The site on this target, a type II toxin-antitoxin system RelE/ParE family toxin, poses a problem of mixed chemistry. Leucines, methionines and a phenylalanine lie among glutamines and charged side chains on a largely helical surface, so a binder meets oily and water-loving groups side by side.

Target sequence: MAIYVLKPFDRNTKVDNIDDAKLCVAALEIMSGVYEANFGGGVYKKRIRLDAGKSGGARAIVAFKMDSHLYFVNGYAKSAVRHAGREISESDLQLYKQLAKQMFSMTSEQVRLAIRFGKMREVKCDG

Starting minibinder, 66 residues long: SEEEEKRASLLEIERLMKLYGESDSKKERKKLKIDIRTNFIMFDLKYKVDTPEDKKLERTYNILKN

Computed backbone of the complex, before any changes:
Amino acid sequence: MAIYVLKPFDRNTKVDNIDDAKLCVAALEIMSGVYEANFGGGVYKKRIRLDAGKSGGARAIVAFKMDSHLYFVNGYAKSAVRHAGREISESDLQLYKQLAKQMFSMTSEQVRLAIRFGKMREVKCDG
Amino acid sequence: SEEEEKRASLLEIERLMKLYGESDSKKERKKLKIDIRTNFIMFDLKYKVDTPEDKKLERTYNILKN
């Protein structure tokens, strides 16, 4: 099981300065059944807590399947969550489900090349 | 091979874009846009975008995604 972060997640949450430790916590929580929504098809909505004791935080769209990997596919900055509608459109949800299906089928070589070309990065979680 | 898989993916994206351009159905066009976006995102994720034809497709996709 590895954890990957796609470029759109980093781009959209850059202002929140989300460190890898927070991503590791979020990934572990999803694997333990803790998340804001399970959309099916391995697609989850997950809150990324930025500050202890505060409500809100950033949100992640995560593709996860137990016998595969976990991918942070997209994100919403804390400010975007507070001011914009929080619901994912039906068309975006179908997009994420189709993407998740294809990402779960990627070979290790395809993943390695995606990292080499800057399309995504691996998060190392000591555990 | 990887080159054969990349070419097949490009041809599928081109096929979907042709269907999109030919469709008069608002419902069908909406579904085709999702399929095109999905296939292009996976193409960009899996393969190096290095030929002029690859880059032309990327520009066309950027127009379509919005």
């Amino acid at each position: 099981m590895a954890i990957y972060v796609l470029k759109p997640f980093d781009r959209n949450t850059k202002v929140d300065n989300i460190d890898d430790a927070k991503l590791c916590v979020a990934a572990l929580e999803i694997m333990s059944g803790v998340y804001e929504a399970n959309f099916g098809g391995g697609v989850y909505k997950k809150r990324i807590r930025l500050d202890a004791g505060k409500s809100g935080g950033a949100r992640a769209i995560v593709a996860f399947k137990m016998d595969s990997h976990l991918y942070f596919v997209n994100g919403y900055a804390k400010s975007a969550v507070r001011h914009a509608g929080r619901e994912i459109s039906e068309s975006d949800l179908q997009l994420y489900k189709q993407l998740a299906k294809q990402m779960f089928s990627m070979t290790s070589e395809q993943v390695r090349l995606a990292i080499r070309f800057g399309k995504m990065r691996e998060v190392k979680c000591d555990g | 091979s990887e080159e054969e898989e990349k070419r097949a993916s490009l041809l599928e994206i081109e096929r979907l874009m042709k269907l999109y351009g030919e469709s008069d159905s608002k419902k069908e066009r909406k579904k085709l846009k999702i399929d095109i976006r999905t296939n292009f995102i996976m193409f960009d994720l899996k393969y190096k975008v290095d030929t002029p034809e690859d880059k032309k497709l990327e520009r066309t996709y950027n127009i379509l995604k919005n």

All structures and binding outcomes here are computed, and none is measured.

The starting binder meets the target mainly through its second helix. Binder Arg37 forms a salt bridge with target Asp92, and binder Thr38 hydrogen-bonds to target Gln98. The binder's Ile41, Met42 and Leu45 cover a patch that includes the target's Leu95, Leu99, Met103 and Met106, while binder Asp44 pairs with target Lys119. Each step makes one or more replacements in the best design so far, and the replaced residues always belong to the binder.

## Step 1: position 34

With Ile34 to Asn applied, predicted binding to the target is reduced. Ile34, in the second helix, only brushes target Ser91, Gln94, Leu95 and Gln98, yet the variant cannot be placed confidently. Asparagine is more polar and less suited to a helix, and either property could be responsible. Ile34 stays.

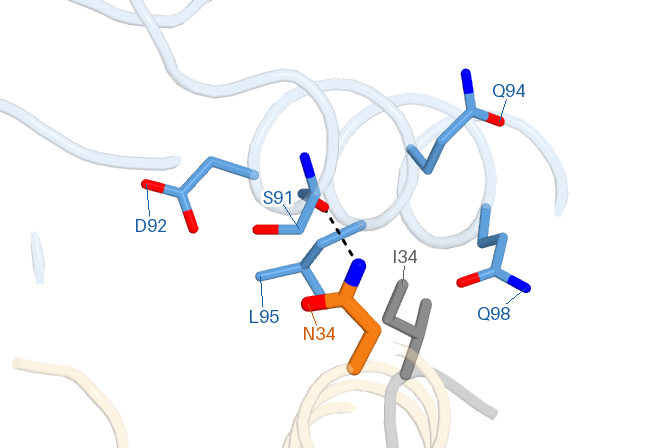
Ile34 to Asn, with the old side chain gray, the new one orange, and target Ser91, Asp92, Gln94, Leu95 and Gln98 blue. Here and below, any dashes link polar atoms that lie close in one sampled model; only those that persist from model to model count as bonds in the text.

## Step 2: positions 34, 37 and 48

The variant with Ile34 to Tyr, Arg37 to Asp and Lys48 to Leu is predicted to bind worse than the best design so far, and is dropped. No reliable arrangement emerges. Aspartate would put a negative charge where Arg37 pairs with target Asp92, a plausible source of repulsion. However, the bulky tyrosine or the change to loop residue 48, against target Phe117, could also contribute.

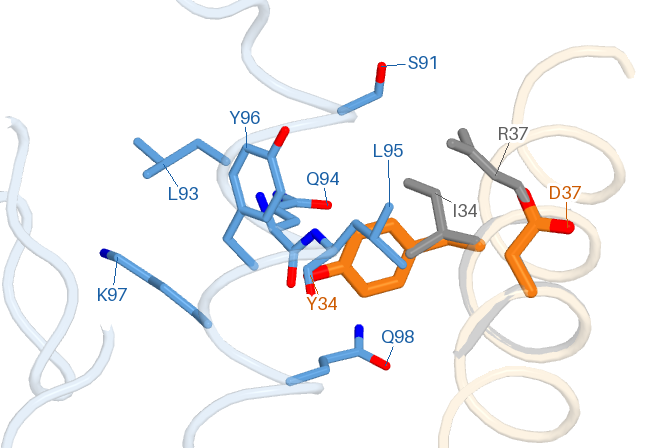
Ile34 to Tyr and Arg37 to Asp, overlaid on the earlier pose, with target residues including Ser91, Gln94, Leu95 and Gln98.

## Step 3: positions 2, 34 and 35

With Glu2 to Asp, Ile34 to Gln and Asp35 to Thr, the binder is expected to bind less avidly. The original contacts are all light, including Glu2 with target Leu113 and Asp35 with target Gln98, and the variant's position is uncertain. The contacts therefore explain little, though position 34 again turns polar. None of the three is kept.

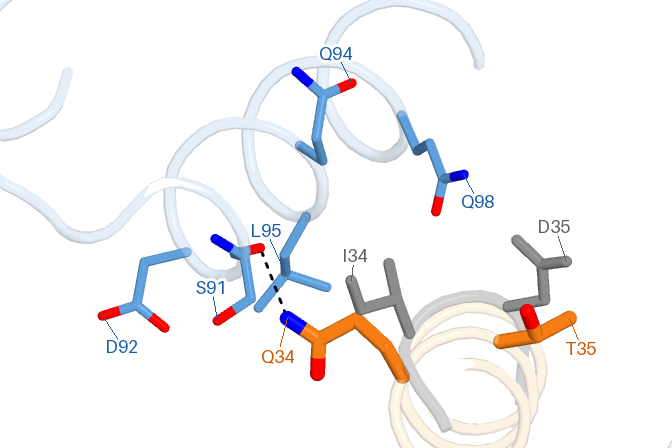
Ile34 to Gln and Asp35 to Thr beside target Ser91, Asp92, Gln94, Leu95 and Gln98.

## Step 4: positions 37, 44 and 46

Arg37 to Met, Asp44 to Asn and Lys46 to Asn leave the modelled hold on the target looser, so the starting design stands. Neutral side chains cannot form the salt bridges to target Asp92 and Lys119, and asparagine may not reach target Gln110 as Lys46 does. These losses are a reasonable explanation, but there is no trustworthy complex in which to check them.

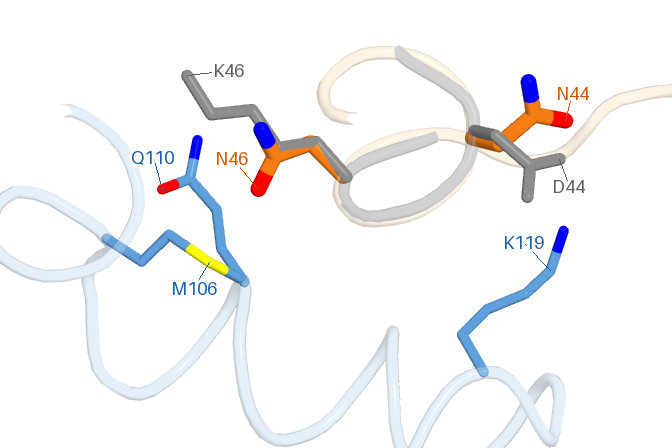
Lys46 to Asn and Asp44 to Asn, overlaid on the earlier pose, with target Met106, Gln110 and Lys119.

## Step 5: positions 34, 45 and 48

For Ile34 to Val, Leu45 to Arg and Lys48 to Leu, the computed verdict is strongly detrimental. Leu45 rests against target Met103, Met106 and Ala114, whereas the variant finds no convincing fit. Pressing a charge into that nonpolar patch probably costs the most, although the replacements are not tested separately here. All are discarded.

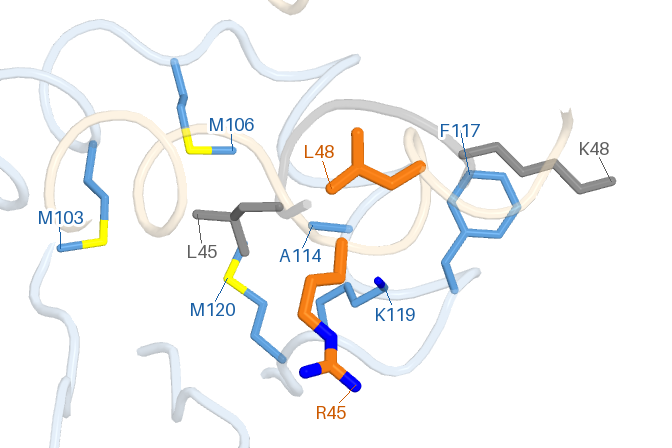
Leu45 to Arg and Lys48 to Leu, overlaid on the earlier pose, with target residues including Met103, Met106, Ala114 and Phe117.

## Step 6: positions 5 and 10

With Glu5 to Leu and Leu10 to Arg applied, predicted binding is enhanced. Both lie in the first helix. Glu5 grazes target Gln110, while Leu10 and both new side chains make no lasting contact with the target. The contacts do not explain the gain, which might reflect an effect on the binder's own fold. Both replacements are carried forward.

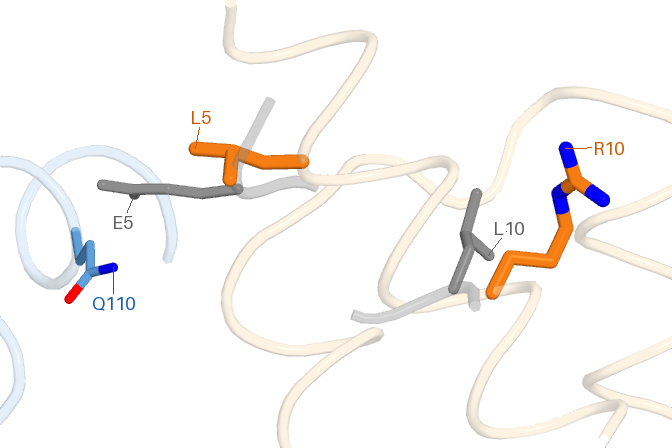
Glu5 to Leu and Leu10 to Arg, with target Gln110.

## Step 7: positions 42, 44 and 47

According to the prediction, the variant with Met42 to Ser, Asp44 to Gln and Tyr47 to Met binds far worse than the best design so far. Its placement is unresolved, and it is set aside. Serine is probably too small and polar to replace methionine against target Leu99, Gln102 and Met106. Glutamine also gives up the charge pairing with target Lys119, and position 47 loses a ring that skims target Phe117.

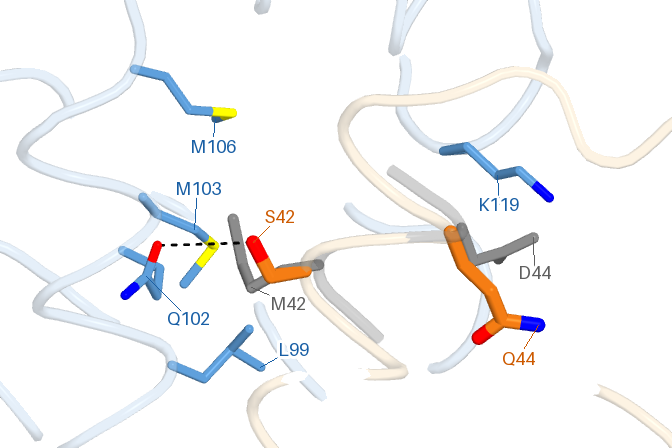
Met42 to Ser and Asp44 to Gln, with target Leu99, Gln102, Met103, Met106 and Lys119.

## Step 8: position 45

With Leu45 to Lys, the binder is expected to bind far less avidly. In the best design so far, Leu45 lies against target Met103, while the lysine variant yields no dependable complex. This lone replacement echoes the arginine of step 5 and suggests that a positive charge pays heavily for shedding water here. Leucine stays.

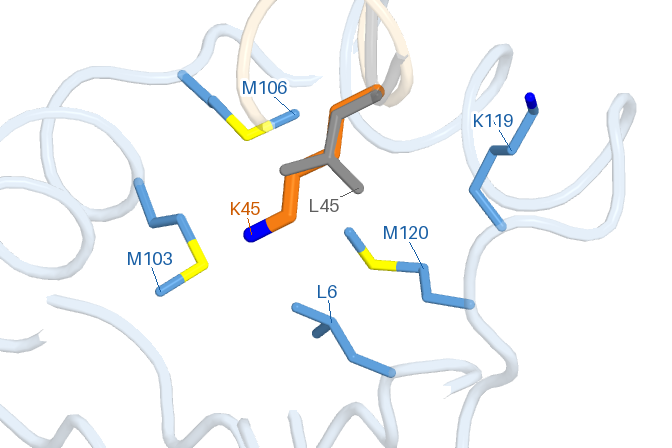
Leu45 to Lys, overlaid on the earlier pose, with target Leu6, Met103, Met106, Lys119 and Met120.

## Step 9: position 47

Tyr47 to His leaves the modelled hold about as it was. Either ring at this loop position makes only glancing contact with target Phe117 and Lys119, which may be why exchanging them matters so little. Tyrosine is retained.

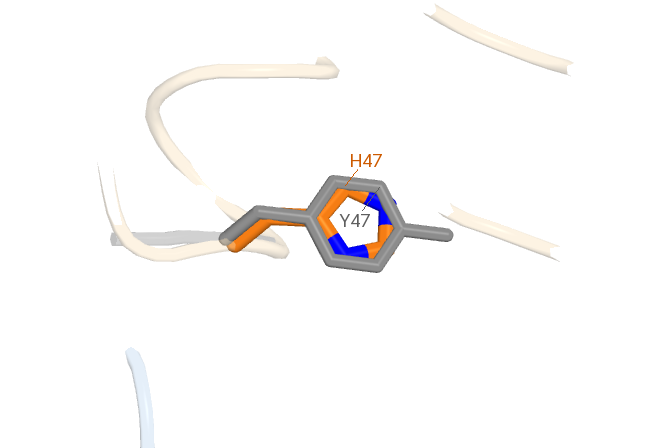
Tyr47 to His, with no target residue close enough to be drawn.

## Step 10: positions 38 and 49

For Thr38 to Leu and Val49 to Asp, the computed verdict is strongly detrimental, and neither is adopted. Thr38 nestles against target Gln98 and hydrogen-bonds to it, whereas leucine is larger and has no hydroxyl. Val49 has no regular partner on the target, but a charge there could disturb its loop. The new contacts cannot be read reliably, and either replacement may be at fault.

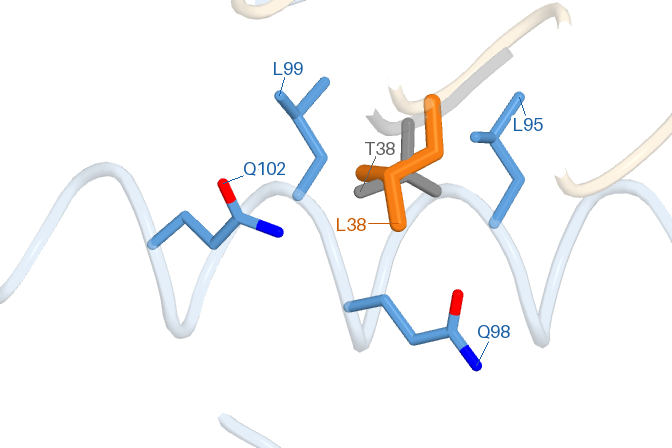
Thr38 to Leu among target Leu95, Gln98, Leu99 and Gln102.

## Step 11: positions 38, 42 and 44

With Thr38 to Leu, Met42 to Ser and Asp44 to Trp applied, predicted binding is sharply reduced. The variant lacks a clear docking position and is rejected. It probably sacrifices the hydrogen bond to target Gln98, packing around target Leu99 and the salt bridge to target Lys119. Leu38 and Ser42 have each fared badly before, but always in company.

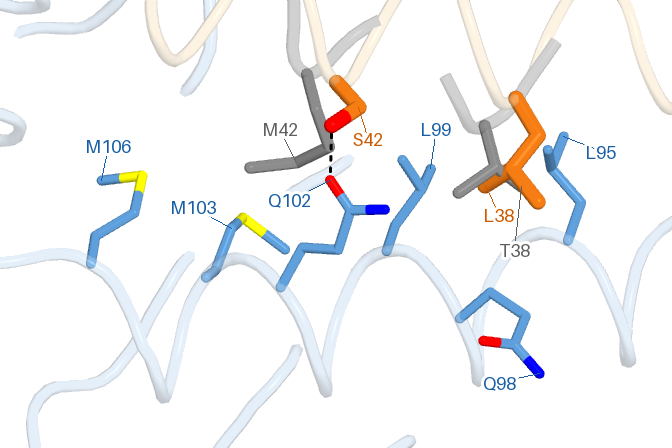
Thr38 to Leu and Met42 to Ser, with target Leu95, Gln98, Leu99, Gln102, Met103 and Met106.

## Step 12: positions 37 and 47

The variant with Arg37 to Phe and Tyr47 to Val is predicted to bind far worse than the best design so far. Arginine offers a charged tip to target Asp92 and a flexible stem to target Leu95, a combination that phenylalanine cannot supply. Losing the ring at position 47 may matter too, and the new complex is too uncertain to interpret. Both original residues remain.

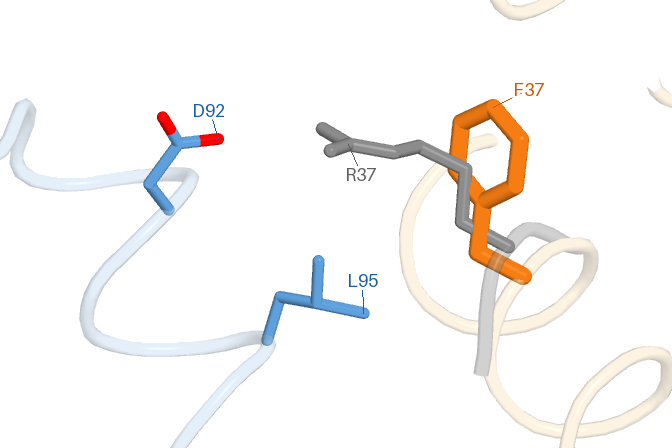
Arg37 to Phe, overlaid on the earlier pose, with target Asp92 and Leu95.

## Step 13: positions 34, 41 and 49

With Ile34 to Leu, Ile41 to Met and Val49 to Trp, the binder is expected to bind less avidly. Position 34 shifts its packing from target Ser91 and Gln94 to Gln94, Leu95 and Gln98. Met41 meets target Leu95 and Leu99 just as isoleucine does, and Trp49 only just reaches target Lys119. These contacts offer no clear cause for the decline. The variant is not kept.

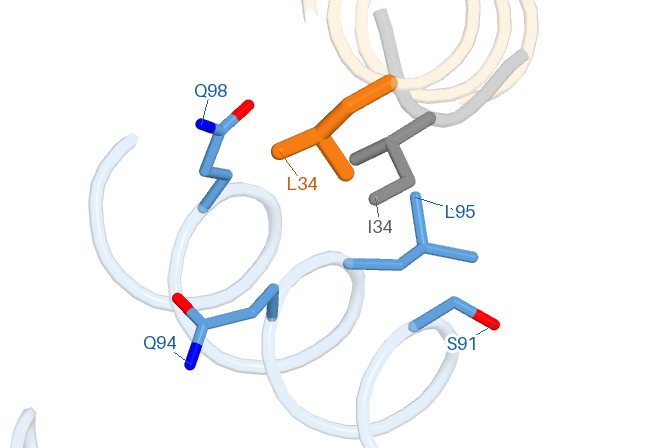
Ile34 to Leu beside target Ser91, Gln94, Leu95 and Gln98.

## Step 14: positions 48, 49 and 64

Lys48 to Pro, Val49 to Ile and Leu64 to Ile leave the modelled hold tighter. Lys48 by now only brushes target Phe117, whereas Pro48 sits firmly against it. Proline pairs well with aromatic rings and may also stiffen the loop. Position 49 and position 64, in the third helix, make no consistent target contact before or after, but could help indirectly. All three are carried forward.

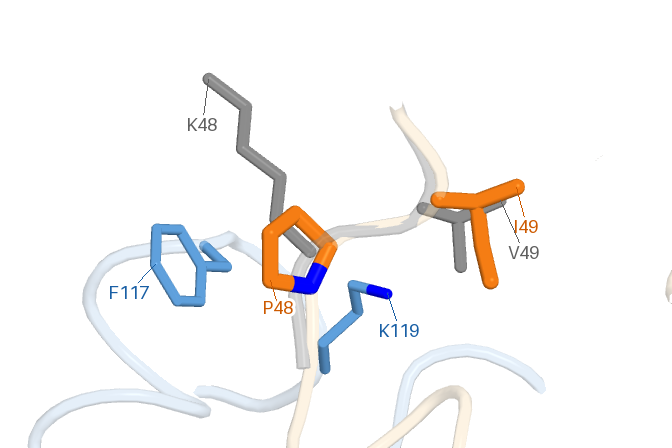
Lys48 to Pro and Val49 to Ile, with target Phe117 and Lys119.

## Step 15: position 2

For Glu2 to Leu, the computed verdict is strongly beneficial. Glu2, at the start of the first helix, has no stable target contact, while Leu2 lightly touches target Leu113 and Phe117. A nonpolar side chain plausibly suits these neighbours better than a carboxylate, though such light contact explains the large gain only in part. Leu2 joins the best design so far.

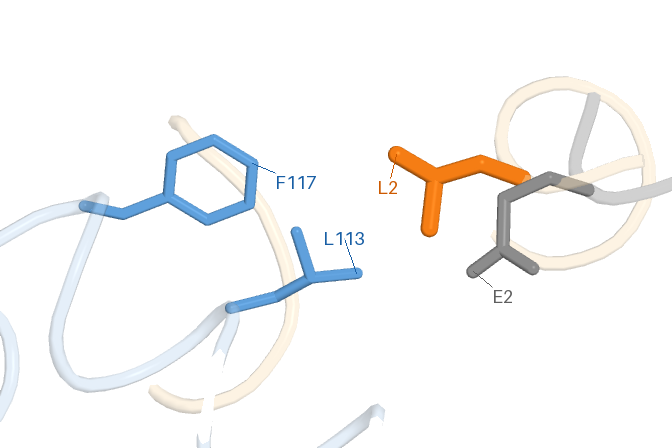
Glu2 to Leu, with target Leu113 and Phe117.

## Step 16: positions 34, 35 and 37

With Ile34 to Leu, Asp35 to Glu and Arg37 to Asn applied, predicted binding is roughly maintained. Asn37 still leans on target Leu95 but loses the salt bridge to target Asp92. Leu34 shifts as in step 13, and position 35 loses its faint contact with target Gln98. Elsewhere, binder Leu2 settles more closely onto target Leu113 and Phe117, so gains may offset losses. The replacements are not adopted.

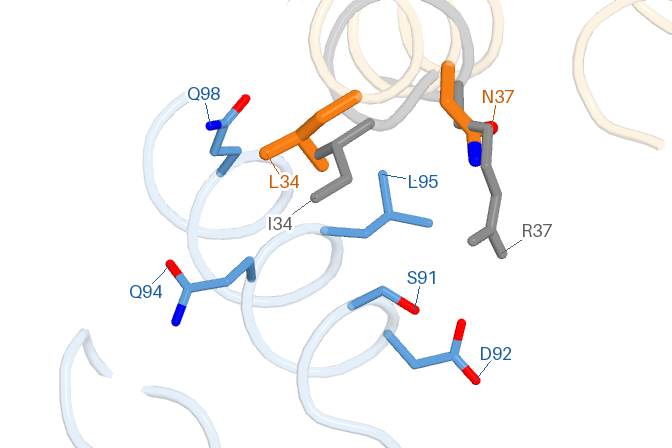
Ile34 to Leu and Arg37 to Asn, with target Ser91, Asp92, Gln94, Leu95 and Gln98.

## Step 17: positions 2 and 41

According to the prediction, the variant with Leu2 to Phe and Ile41 to Pro binds far worse than the best design so far. Phe2 rests on target Phe117, but Pro41 loses target Leu95, keeping only Leu99. Binder Ile34, Thr38 and Met42 also lose their packing against target Ser91, Gln98 and Met103, respectively. Proline lacks the backbone amide hydrogen that a helix uses, so these scattered losses suggest a distorted second helix. Neither replacement is kept.

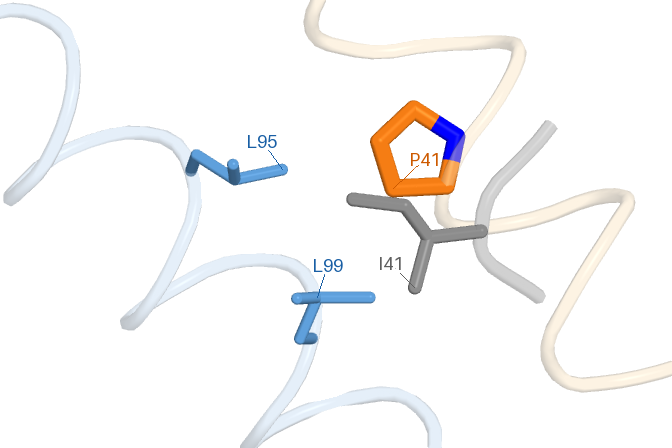
Ile41 to Pro, with target Leu95 and Leu99.

## The resulting design

The best design overall is the one from step 15: SLEELKRASRLEIERLMKLYGESDSKKERKKLKIDIRTNFIMFDLKYPIDTPEDKKLERTYNIIKN

It carries Glu2 to Leu, Glu5 to Leu, Leu10 to Arg, Lys48 to Pro, Val49 to Ile and Leu64 to Ile. Its interface is modelled with confidence, and its predicted binding is far better than that of the start.

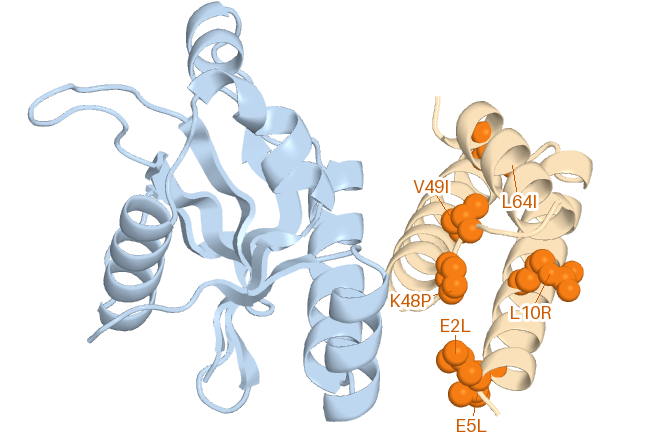
The whole final complex, with the target pale blue, the binder pale orange and side chains that differ from the start as orange spheres.

## What this target wants

The predictions favor a nonpolar ridge along the binder's second helix. Ile41 covers target Leu95 and Leu99, Met42 spans target Leu99, Gln102, Met103 and Met106, and Leu45 meets target Leu6, Met103, Met106 and Ala114. Isoleucine at position 34 extends this ridge toward target Ser91 and Gln94.

Around it, the favored design keeps polar partners: Thr38 for target Gln98, Asp44 for target Lys119 and Arg37 for target Asp92. These are varied only in combinations, and one variant loses the Asp92 salt bridge at little predicted cost. Binder Asp44 and Tyr47 also make backbone hydrogen bonds with target Lys119, and histidine serves about as well at position 47.

Near target Leu113 and Phe117, the predictions favor leucine at binder position 2, the only gain traced to a single replacement, and proline at loop position 48 as part of a group. They disfavor a positive charge at position 45 and asparagine at 34. With less certainty, they also argue against proline at 41, serine at 42, leucine at 38 and an acid facing target Asp92.